Engineer: What is the target, and where is the site?

Analyst: It is a DUF4326 domain-containing protein from Haloplanus, possibly just one domain of it. The site is a helical surface flanked by loops.

Engineer: The target sequence is: MSDTHTLPDDPVEAVRARVRGNLHVPETDHGRRIVHEPSGTELVSGRRFEPTKWIDRRSQFGNPFTLTEDGGDVDSRERAIALYKGWFRGQLAENSDFAHAVHDLYGERLGCWCLPRKCHGEVILEHLATAYGSQ

The starting nanobody, numbered sequentially like the target, is: EVQLVESGGGLVQTGGSLRLSCTASGSISIFDFMGWYRQVPGTQYELVAGITSGDRTHYEDSVKGRFTISRDNAKNTLYLQMNSLKPEDTGMYYCAGPRYNRASRSWGQGTQVTVSS

Predicted structure:
Amino acid sequence: MSDTHTLPDDPVEAVRARVRGNLHVPETDHGRRIVHEPSGTELVSGRRFEPTKWIDRRSQFGNPFTLTEDGGDVDSRERAIALYKGWFRGQLAENSDFAHAVHDLYGERLGCWCLPRKCHGEVILEHLATAYGSQ
Amino acid sequence: EVQLVESGGGLVQTGGSLRLSCTASGSISIFDFMGWYRQVPGTQYELVAGITSGDRTHYEDSVKGRFTISRDNAKNTLYLQMNSLKPEDTGMYYCAGPRYNRASRSWGQGTQVTVSS
Repeated sequence: MSDTHTLPDDPVEAVRARVRGNLHVPETDHGRRIVHEPSGTELVSGRRFEPTKWIDRRSQFGNPFTLTEDGGDVDSRERAIALYKGWFRGQLAENSDFAHAVHDLYGERLGCWCLPRKCHGEVILEHLATAYGSQ
Repeated sequence: EVQLVESGGGLVQTGGSLRLSCTASGSISIFDFMGWYRQVPGTQYELVAGITSGDRTHYEDSVKGRFTISRDNAKNTLYLQMNSLKPEDTGMYYCAGPRYNRASRSWGQGTQVTVSS
């Protein structure tokens, strides 16, 4: 039985609790970095790290489902990211240019602004990790 | 603002079937994507199935082969046919079909699916 009030306040443990086991969350980065070690692909907070690829709203990878705190009308981060996952899978299936652009993210340091809070970049990194291991 | 109302949930035995409906107050043909989501209280929302404006469908691995998403644009209705139901399919089911940040306002109160062993 999972209960959200039992999640750790520790940012590293909060991120570890929600990522797949093949993703590494380093102890020293305060939950602002998630690493897929086999491919070298990373998700980082652009507040703390220099990304090699931005995946925020200025890119084709950005989450189009905007939170109220950012001027939109989606009232929770969990809903916005759930909607993003559906949108992302649809884009992968329907848009070959998008699918190629996502594949080209392997080995890059992907930058967002949300970590250690959940962000859409986790959807992207999870997909890349899963596809890498399923060959 | 398009309103979505979910229906068709209920109590069913393992191995049973249910058909969920999501009826919109306006045209659903304008959405780039529509999907069914489920939540067990205290957990995150899981995308169960989605359908694009091009009628491409996508399913969460645990439901592939058992669930079928479809839509009828003339009736402004999205469907989820759920066969071979298992206890782990129990949850509150929501539909969403957002465009331009309207998704959160299109989530209804949901429809409960309970699968008894």

Analyst: Every structure here, and every gain, loss or draw, is a computational estimate rather than a measurement. Each design is compared with the template, the leading design at that point.

Engineer: Any binding penalty from isoleucine in place of the binder's Phe33, with asparagine in place of Gly54?

Analyst: Yes, a predicted penalty. In the template, Phe33 in CDR1 rests on the target's Gly86, and Gly54 in CDR2 grazes the target's Glu94. The variant has no reliable modelled placement, so neither mutation can be singled out.

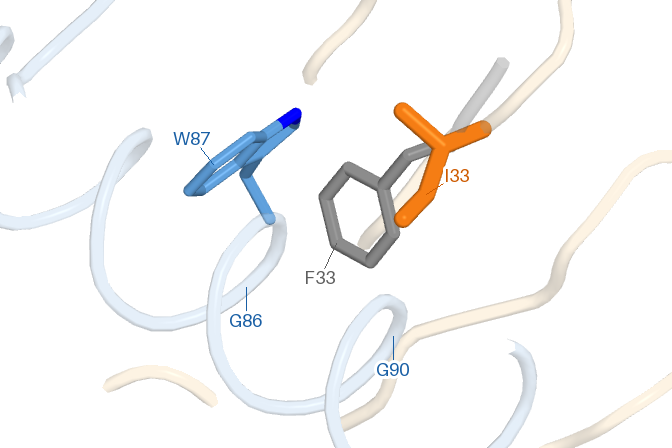
Isoleucine in place of Phe33, overlaid on the template's pose near Gly86, Trp87 and Gly90, with the old side chain gray, the new one orange and target residues blue. Throughout, dashed lines are the polar contacts of just the one model drawn; a bond that most other predictions lack is treated as absent in the text.

Engineer: Is phenylalanine in place of Arg56 bad news for binding?

Analyst: Yes, predicted binding suffers. Arg56 in CDR2 forms a salt bridge with the target's Glu94 and a hydrogen bond to the backbone of its Ala93. Phenylalanine can do neither, a likely cause, though its own position is uncertain.

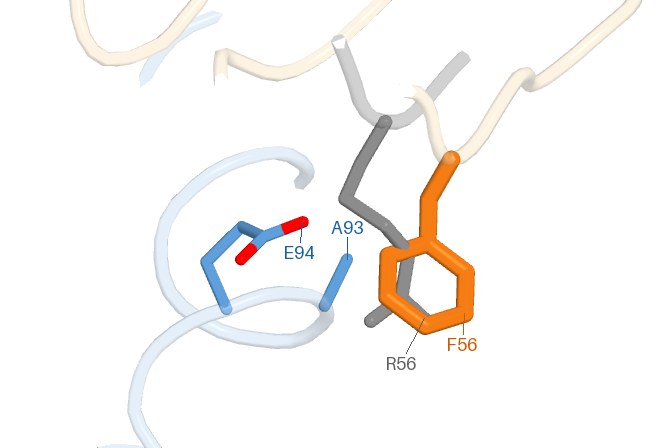
Phenylalanine in place of Arg56, with the target's Ala93 and Glu94.

Engineer: If tyrosine were put in place of Arg56, would binding suffer?

Analyst: Yes, it is expected to. Again the complex cannot be modelled with confidence. A hydroxyl on the ring apparently cannot replace arginine's flexible, positively charged hydrogen-bond donor.

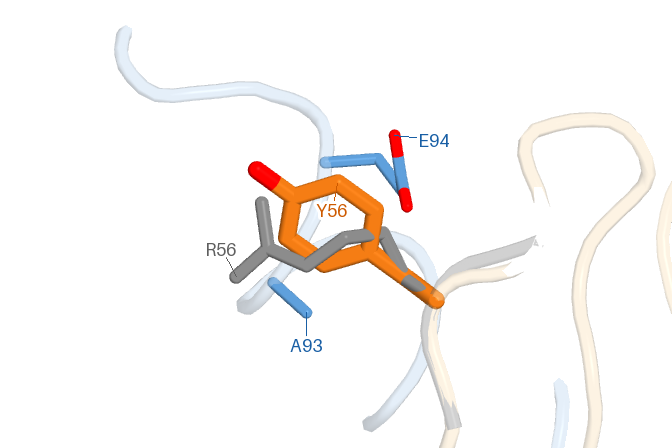
Tyrosine in place of Arg56, overlaid on the template's pose near the target's Ala93 and Glu94.

Engineer: Would you expect lysine in place of Gly54 to help this binder engage the target?

Analyst: Yes, it is predicted to help. Where glycine only brushes the target's Glu94, lysine lies against it and forms a salt bridge, which plausibly explains the gain. This becomes the template.

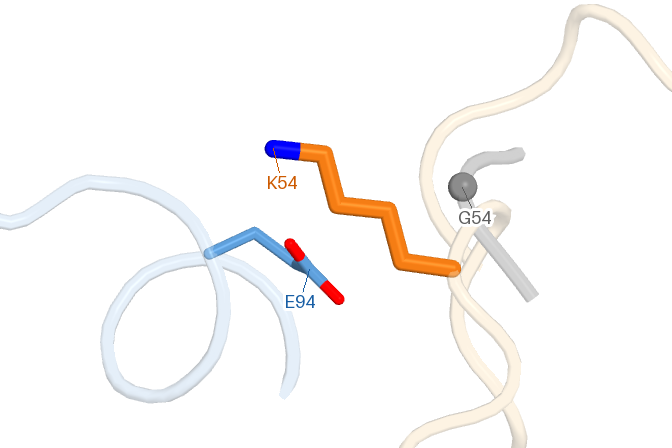
Lysine in place of Gly54, with the target's Glu94.

Engineer: Any penalty from tyrosine in place of Phe33, with lysine in place of Arg102?

Analyst: None; it's a predicted bonus. Tyr33 covers the target's Gly86 and Gly90 just as Phe33 does, and glycines leave room for a flat ring against a helix. In CDR3, Arg102 skims the target's Asp73, while Lys102 has no lasting contact. The contacts don't explain the gain, and both mutations join the template.

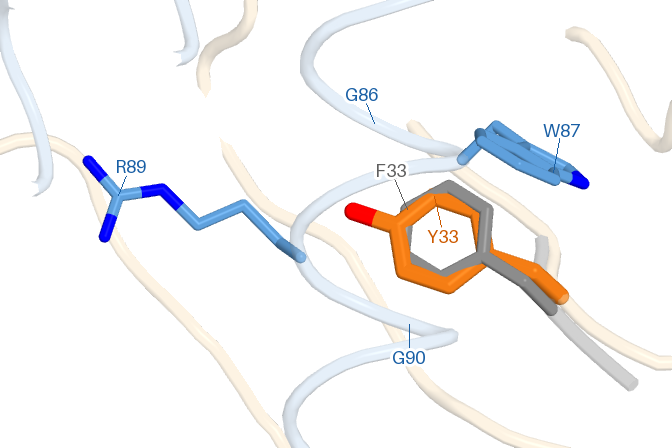
Tyrosine in place of Phe33, with the target's Gly86, Trp87, Arg89 and Gly90.

Engineer: Is histidine in place of Tyr100 bad news?

Analyst: No, it's neutral news in the predictions. Tyr100 in CDR3 has no consistent partner in this template. Histidine reaches the target's Pro64, apparently to little effect, so tyrosine stays.

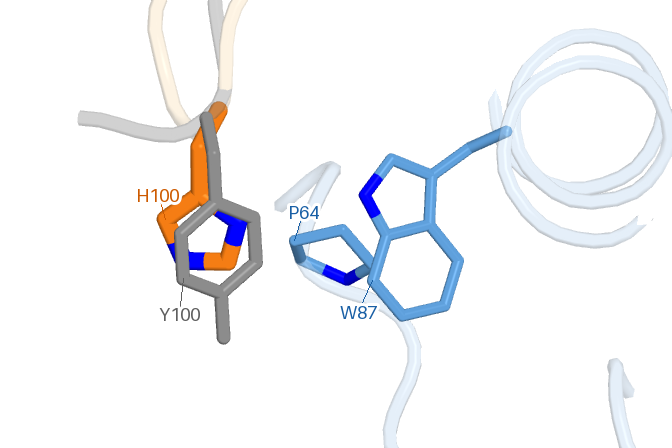
Histidine in place of Tyr100, with the target's Pro64 and Trp87.

Engineer: With histidine in place of Lys54 and tryptophan in place of Tyr100, would binding suffer?

Analyst: No, it is predicted to hold steady. His54 stays against the target's Glu94, trading the salt bridge for a hydrogen bond that may compensate. Trp100, like the tyrosine, finds no stable contact. Neither is kept.

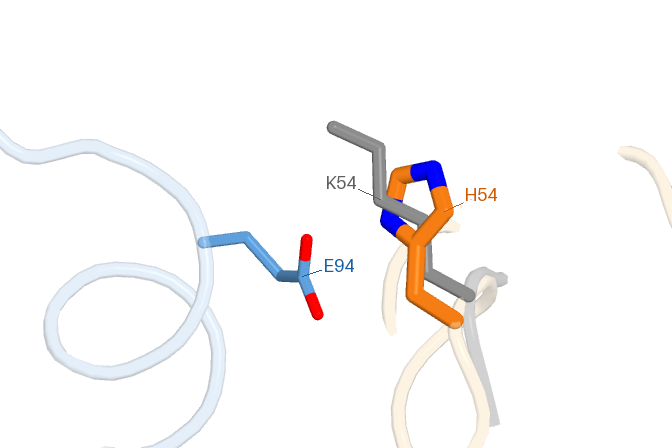
Histidine in place of Lys54, with the target's Glu94.

Engineer: Would you expect arginine in place of Lys54 to help?

Analyst: No, it is predicted to hinder engagement. Arginine still leans on the target's Glu94, but the salt bridge disappears with no hydrogen bond to replace it. Positive charge alone seems insufficient, so geometry probably matters too.

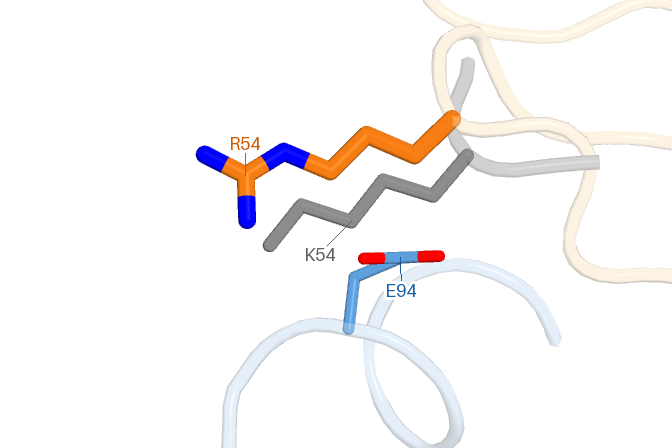
Arginine in place of Lys54, with the target's Glu94.

Engineer: Any penalty from tyrosine in place of Lys54, with glutamine in place of Ser106?

Analyst: Yes, a large predicted penalty. Tyrosine cannot reproduce lysine's salt bridge with the target's Glu94, and Ser106 in CDR3 only brushes the target's Asp73 and Asp75 beforehand. No dependable arrangement emerges for the variant, and either mutation could be responsible.

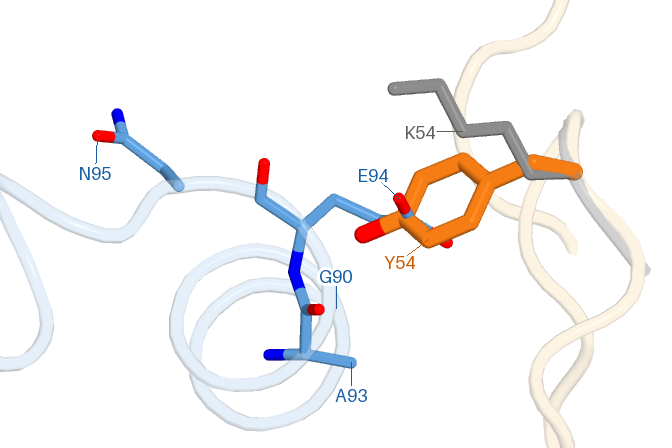
Tyrosine in place of Lys54, overlaid on the template's pose near the target's Gly90, Ala93, Glu94 and Asn95.

Engineer: Is isoleucine in place of Pro98 bad news?

Analyst: No, good news: predicted binding rises. In this template, Pro98 in CDR3 meets the target's Phe65. Isoleucine also reaches its Leu83, Gly86 and Trp87, probably filling this hydrophobic patch better. The binder's Tyr37 gains a hydrogen bond to the backbone of the target's Ala82, and Tyr100 settles on the target's Gly90. Lys54 loses its salt bridge and some framework contacts go, yet this becomes the template.

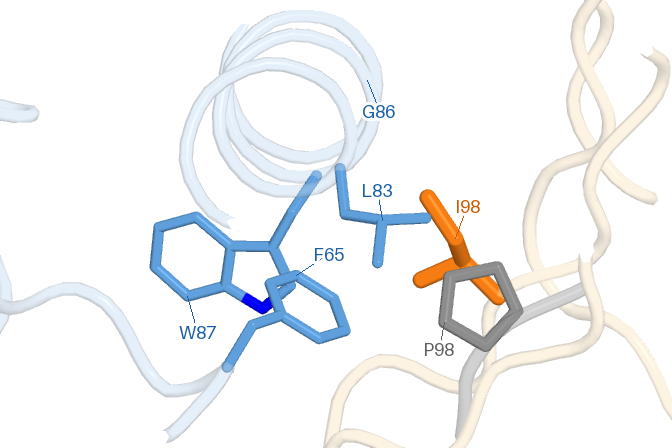
Isoleucine in place of Pro98, with the target's Phe65, Leu83, Gly86 and Trp87.

Engineer: With serine in place of Thr52 and glycine in place of Lys54, would binding suffer?

Analyst: Yes, it is expected to. Ser52 in CDR2 keeps threonine's contact and hydrogen bond with the target's Glu94. Gly54 offers that glutamate a backbone hydrogen bond but lacks lysine's packing, and the binder's Tyr100 loses its own hydrogen bond to it. Thinner coverage of Glu94 may outweigh a new salt bridge between the binder's Glu60 and the target's Arg20.

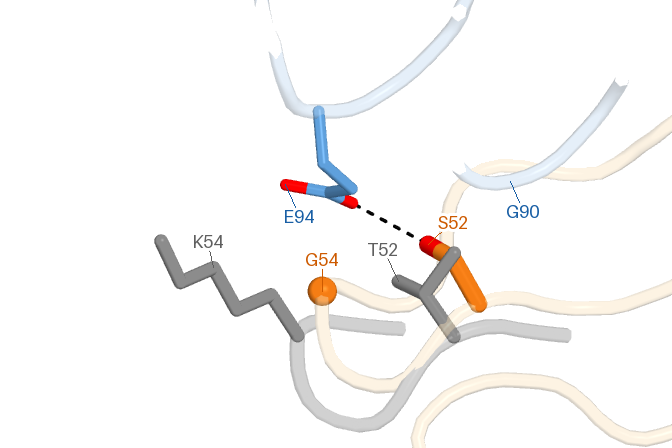
Serine in place of Thr52 and glycine in place of Lys54, with the target's Gly90 and Glu94.

Engineer: Would you expect tyrosine in place of Ile98 to help?

Analyst: No, it is predicted to hinder engagement severely. Tyrosine keeps the target's Phe65 and Trp87 and hydrogen-bonds to the Trp87 backbone, but gives up Leu83 and Gly86. The binder's framework slips too: Tyr37 loses its hydrogen bond to the target's Ala82, and Tyr45 leaves that residue. The ring may be too bulky for a space that suits isoleucine.

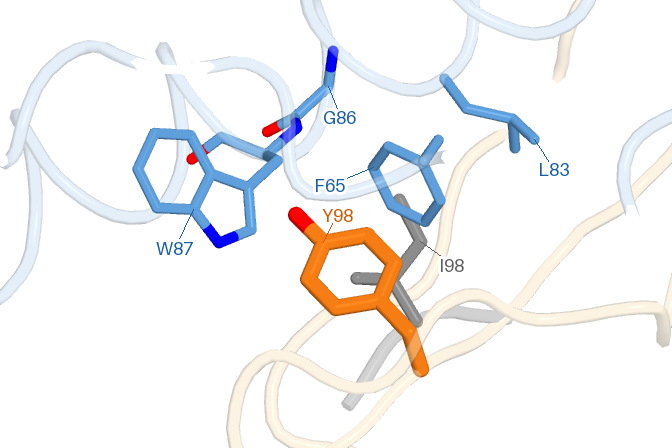
Tyrosine in place of Ile98, with the target's Phe65, Leu83, Gly86 and Trp87.

Engineer: Any penalty from isoleucine in place of Tyr33, with proline in place of Lys54?

Analyst: Yes, the predictions show one. Ile33 touches the target's Gly90 but no longer its Gly86, while Pro54 stays against Glu94. The binder's Tyr100 also loses its hold on the target's Trp87 and Glu94. Poorer coverage of the helix is a plausible cause, but the two mutations cannot be separated.

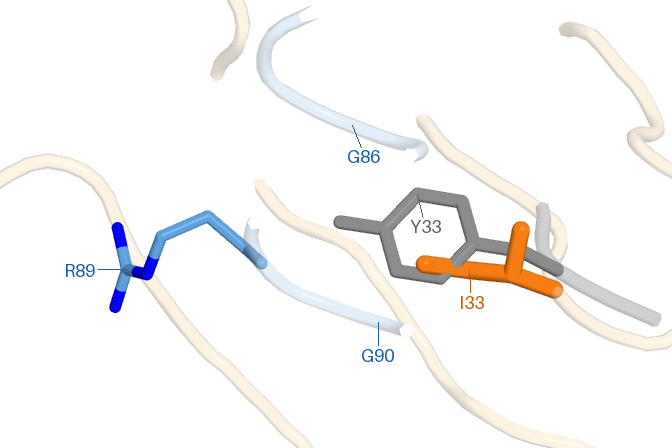
Isoleucine in place of Tyr33, with the target's Gly86, Arg89 and Gly90.

Engineer: Is lysine in place of Asn101, with proline in place of Arg105, bad news?

Analyst: No, predicted binding rises. Both sit in CDR3, and position 101 has no persistent contact either way. Pro105 gives up arginine's salt bridge and backbone hydrogen bond with the target's Asp73, keeps its Phe65 and Leu83, and adds Val74. The binder's Ser104 now hydrogen-bonds to Asp73, and the Lys54 backbone to Glu94. A compact, rigid ring may suit this nonpolar patch, though the credit belongs to the pair. Both enter the template.

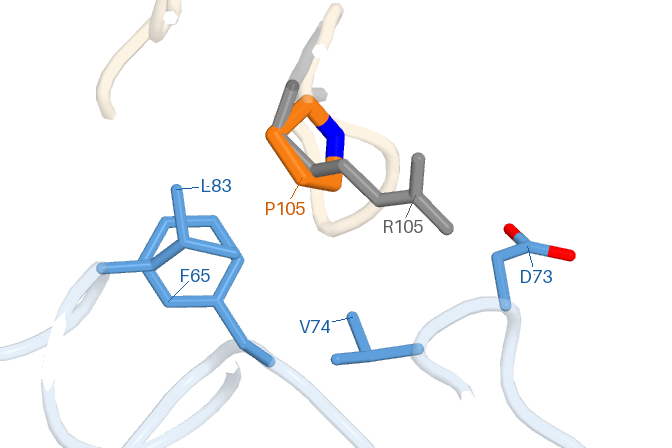
Proline in place of Arg105, with the target's Phe65, Asp73, Val74 and Leu83.

Engineer: If aspartate were put in place of Ser104, would binding suffer?

Analyst: No, it is predicted to hold steady. Serine's hydrogen bond to the target's Asp73 dwindles to a glancing touch, as might be expected between like charges, and the Lys54 backbone bond to Glu94 also goes. The contacts don't explain why this costs so little. Serine stays.

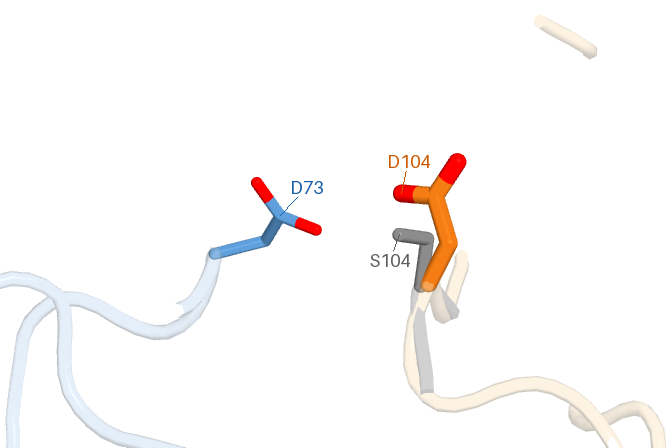
Aspartate in place of Ser104, with the target's Asp73.

Engineer: Which design comes out on top?

Analyst: The one carrying Tyr33, Lys54, Ile98, Lys101, Lys102 and Pro105. It is predicted to bind far better than the start, with a confidently modelled interface. Its sequence is: EVQLVESGGGLVQTGGSLRLSCTASGSISIFDYMGWYRQVPGTQYELVAGITSKDRTHYEDSVKGRFTISRDNAKNTLYLQMNSLKPEDTGMYYCAGIRYKKASPSWGQGTQVTVSS

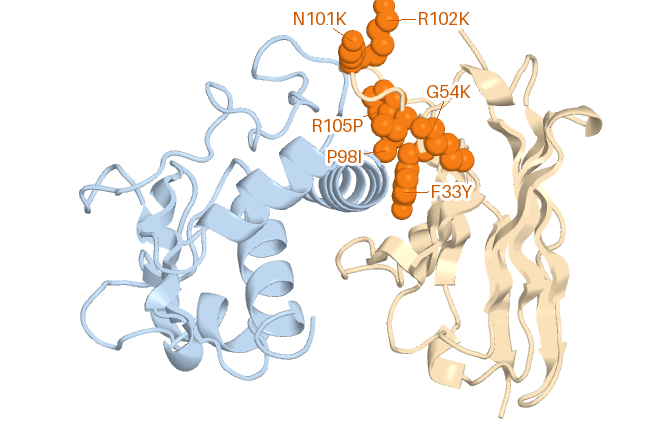
The whole final complex, with the target pale blue, the binder pale orange and side chains that differ from the start as orange spheres.

Engineer: So what does this target want from a binder?

Analyst: The predictions favor compact hydrophobic side chains against the target's Phe65 and Leu83: isoleucine at binder position 98, which also reaches Trp87, and proline at 105, tested only alongside Lys101. They favor an aromatic ring at 33 over the target's Gly86 and Gly90, and Tyr100 ends up against its Trp87, Gly90 and Gln91.

Around the target's Ala93 and Glu94, they favor the binder's Thr52, Lys54 and Arg56, finally engaged through hydrogen bonds and packing rather than salt bridges. The framework's Tyr37, Tyr45, Leu47 and Trp107, never varied, cover the target's helix from Glu78 to Lys85.

They disfavor tyrosine at 98 most sharply among single mutations, and also phenylalanine or tyrosine at 56 and arginine at 54. Isoleucine at 33 and asparagine, tyrosine or proline at 54 are suspect, but appear only in paired mutations.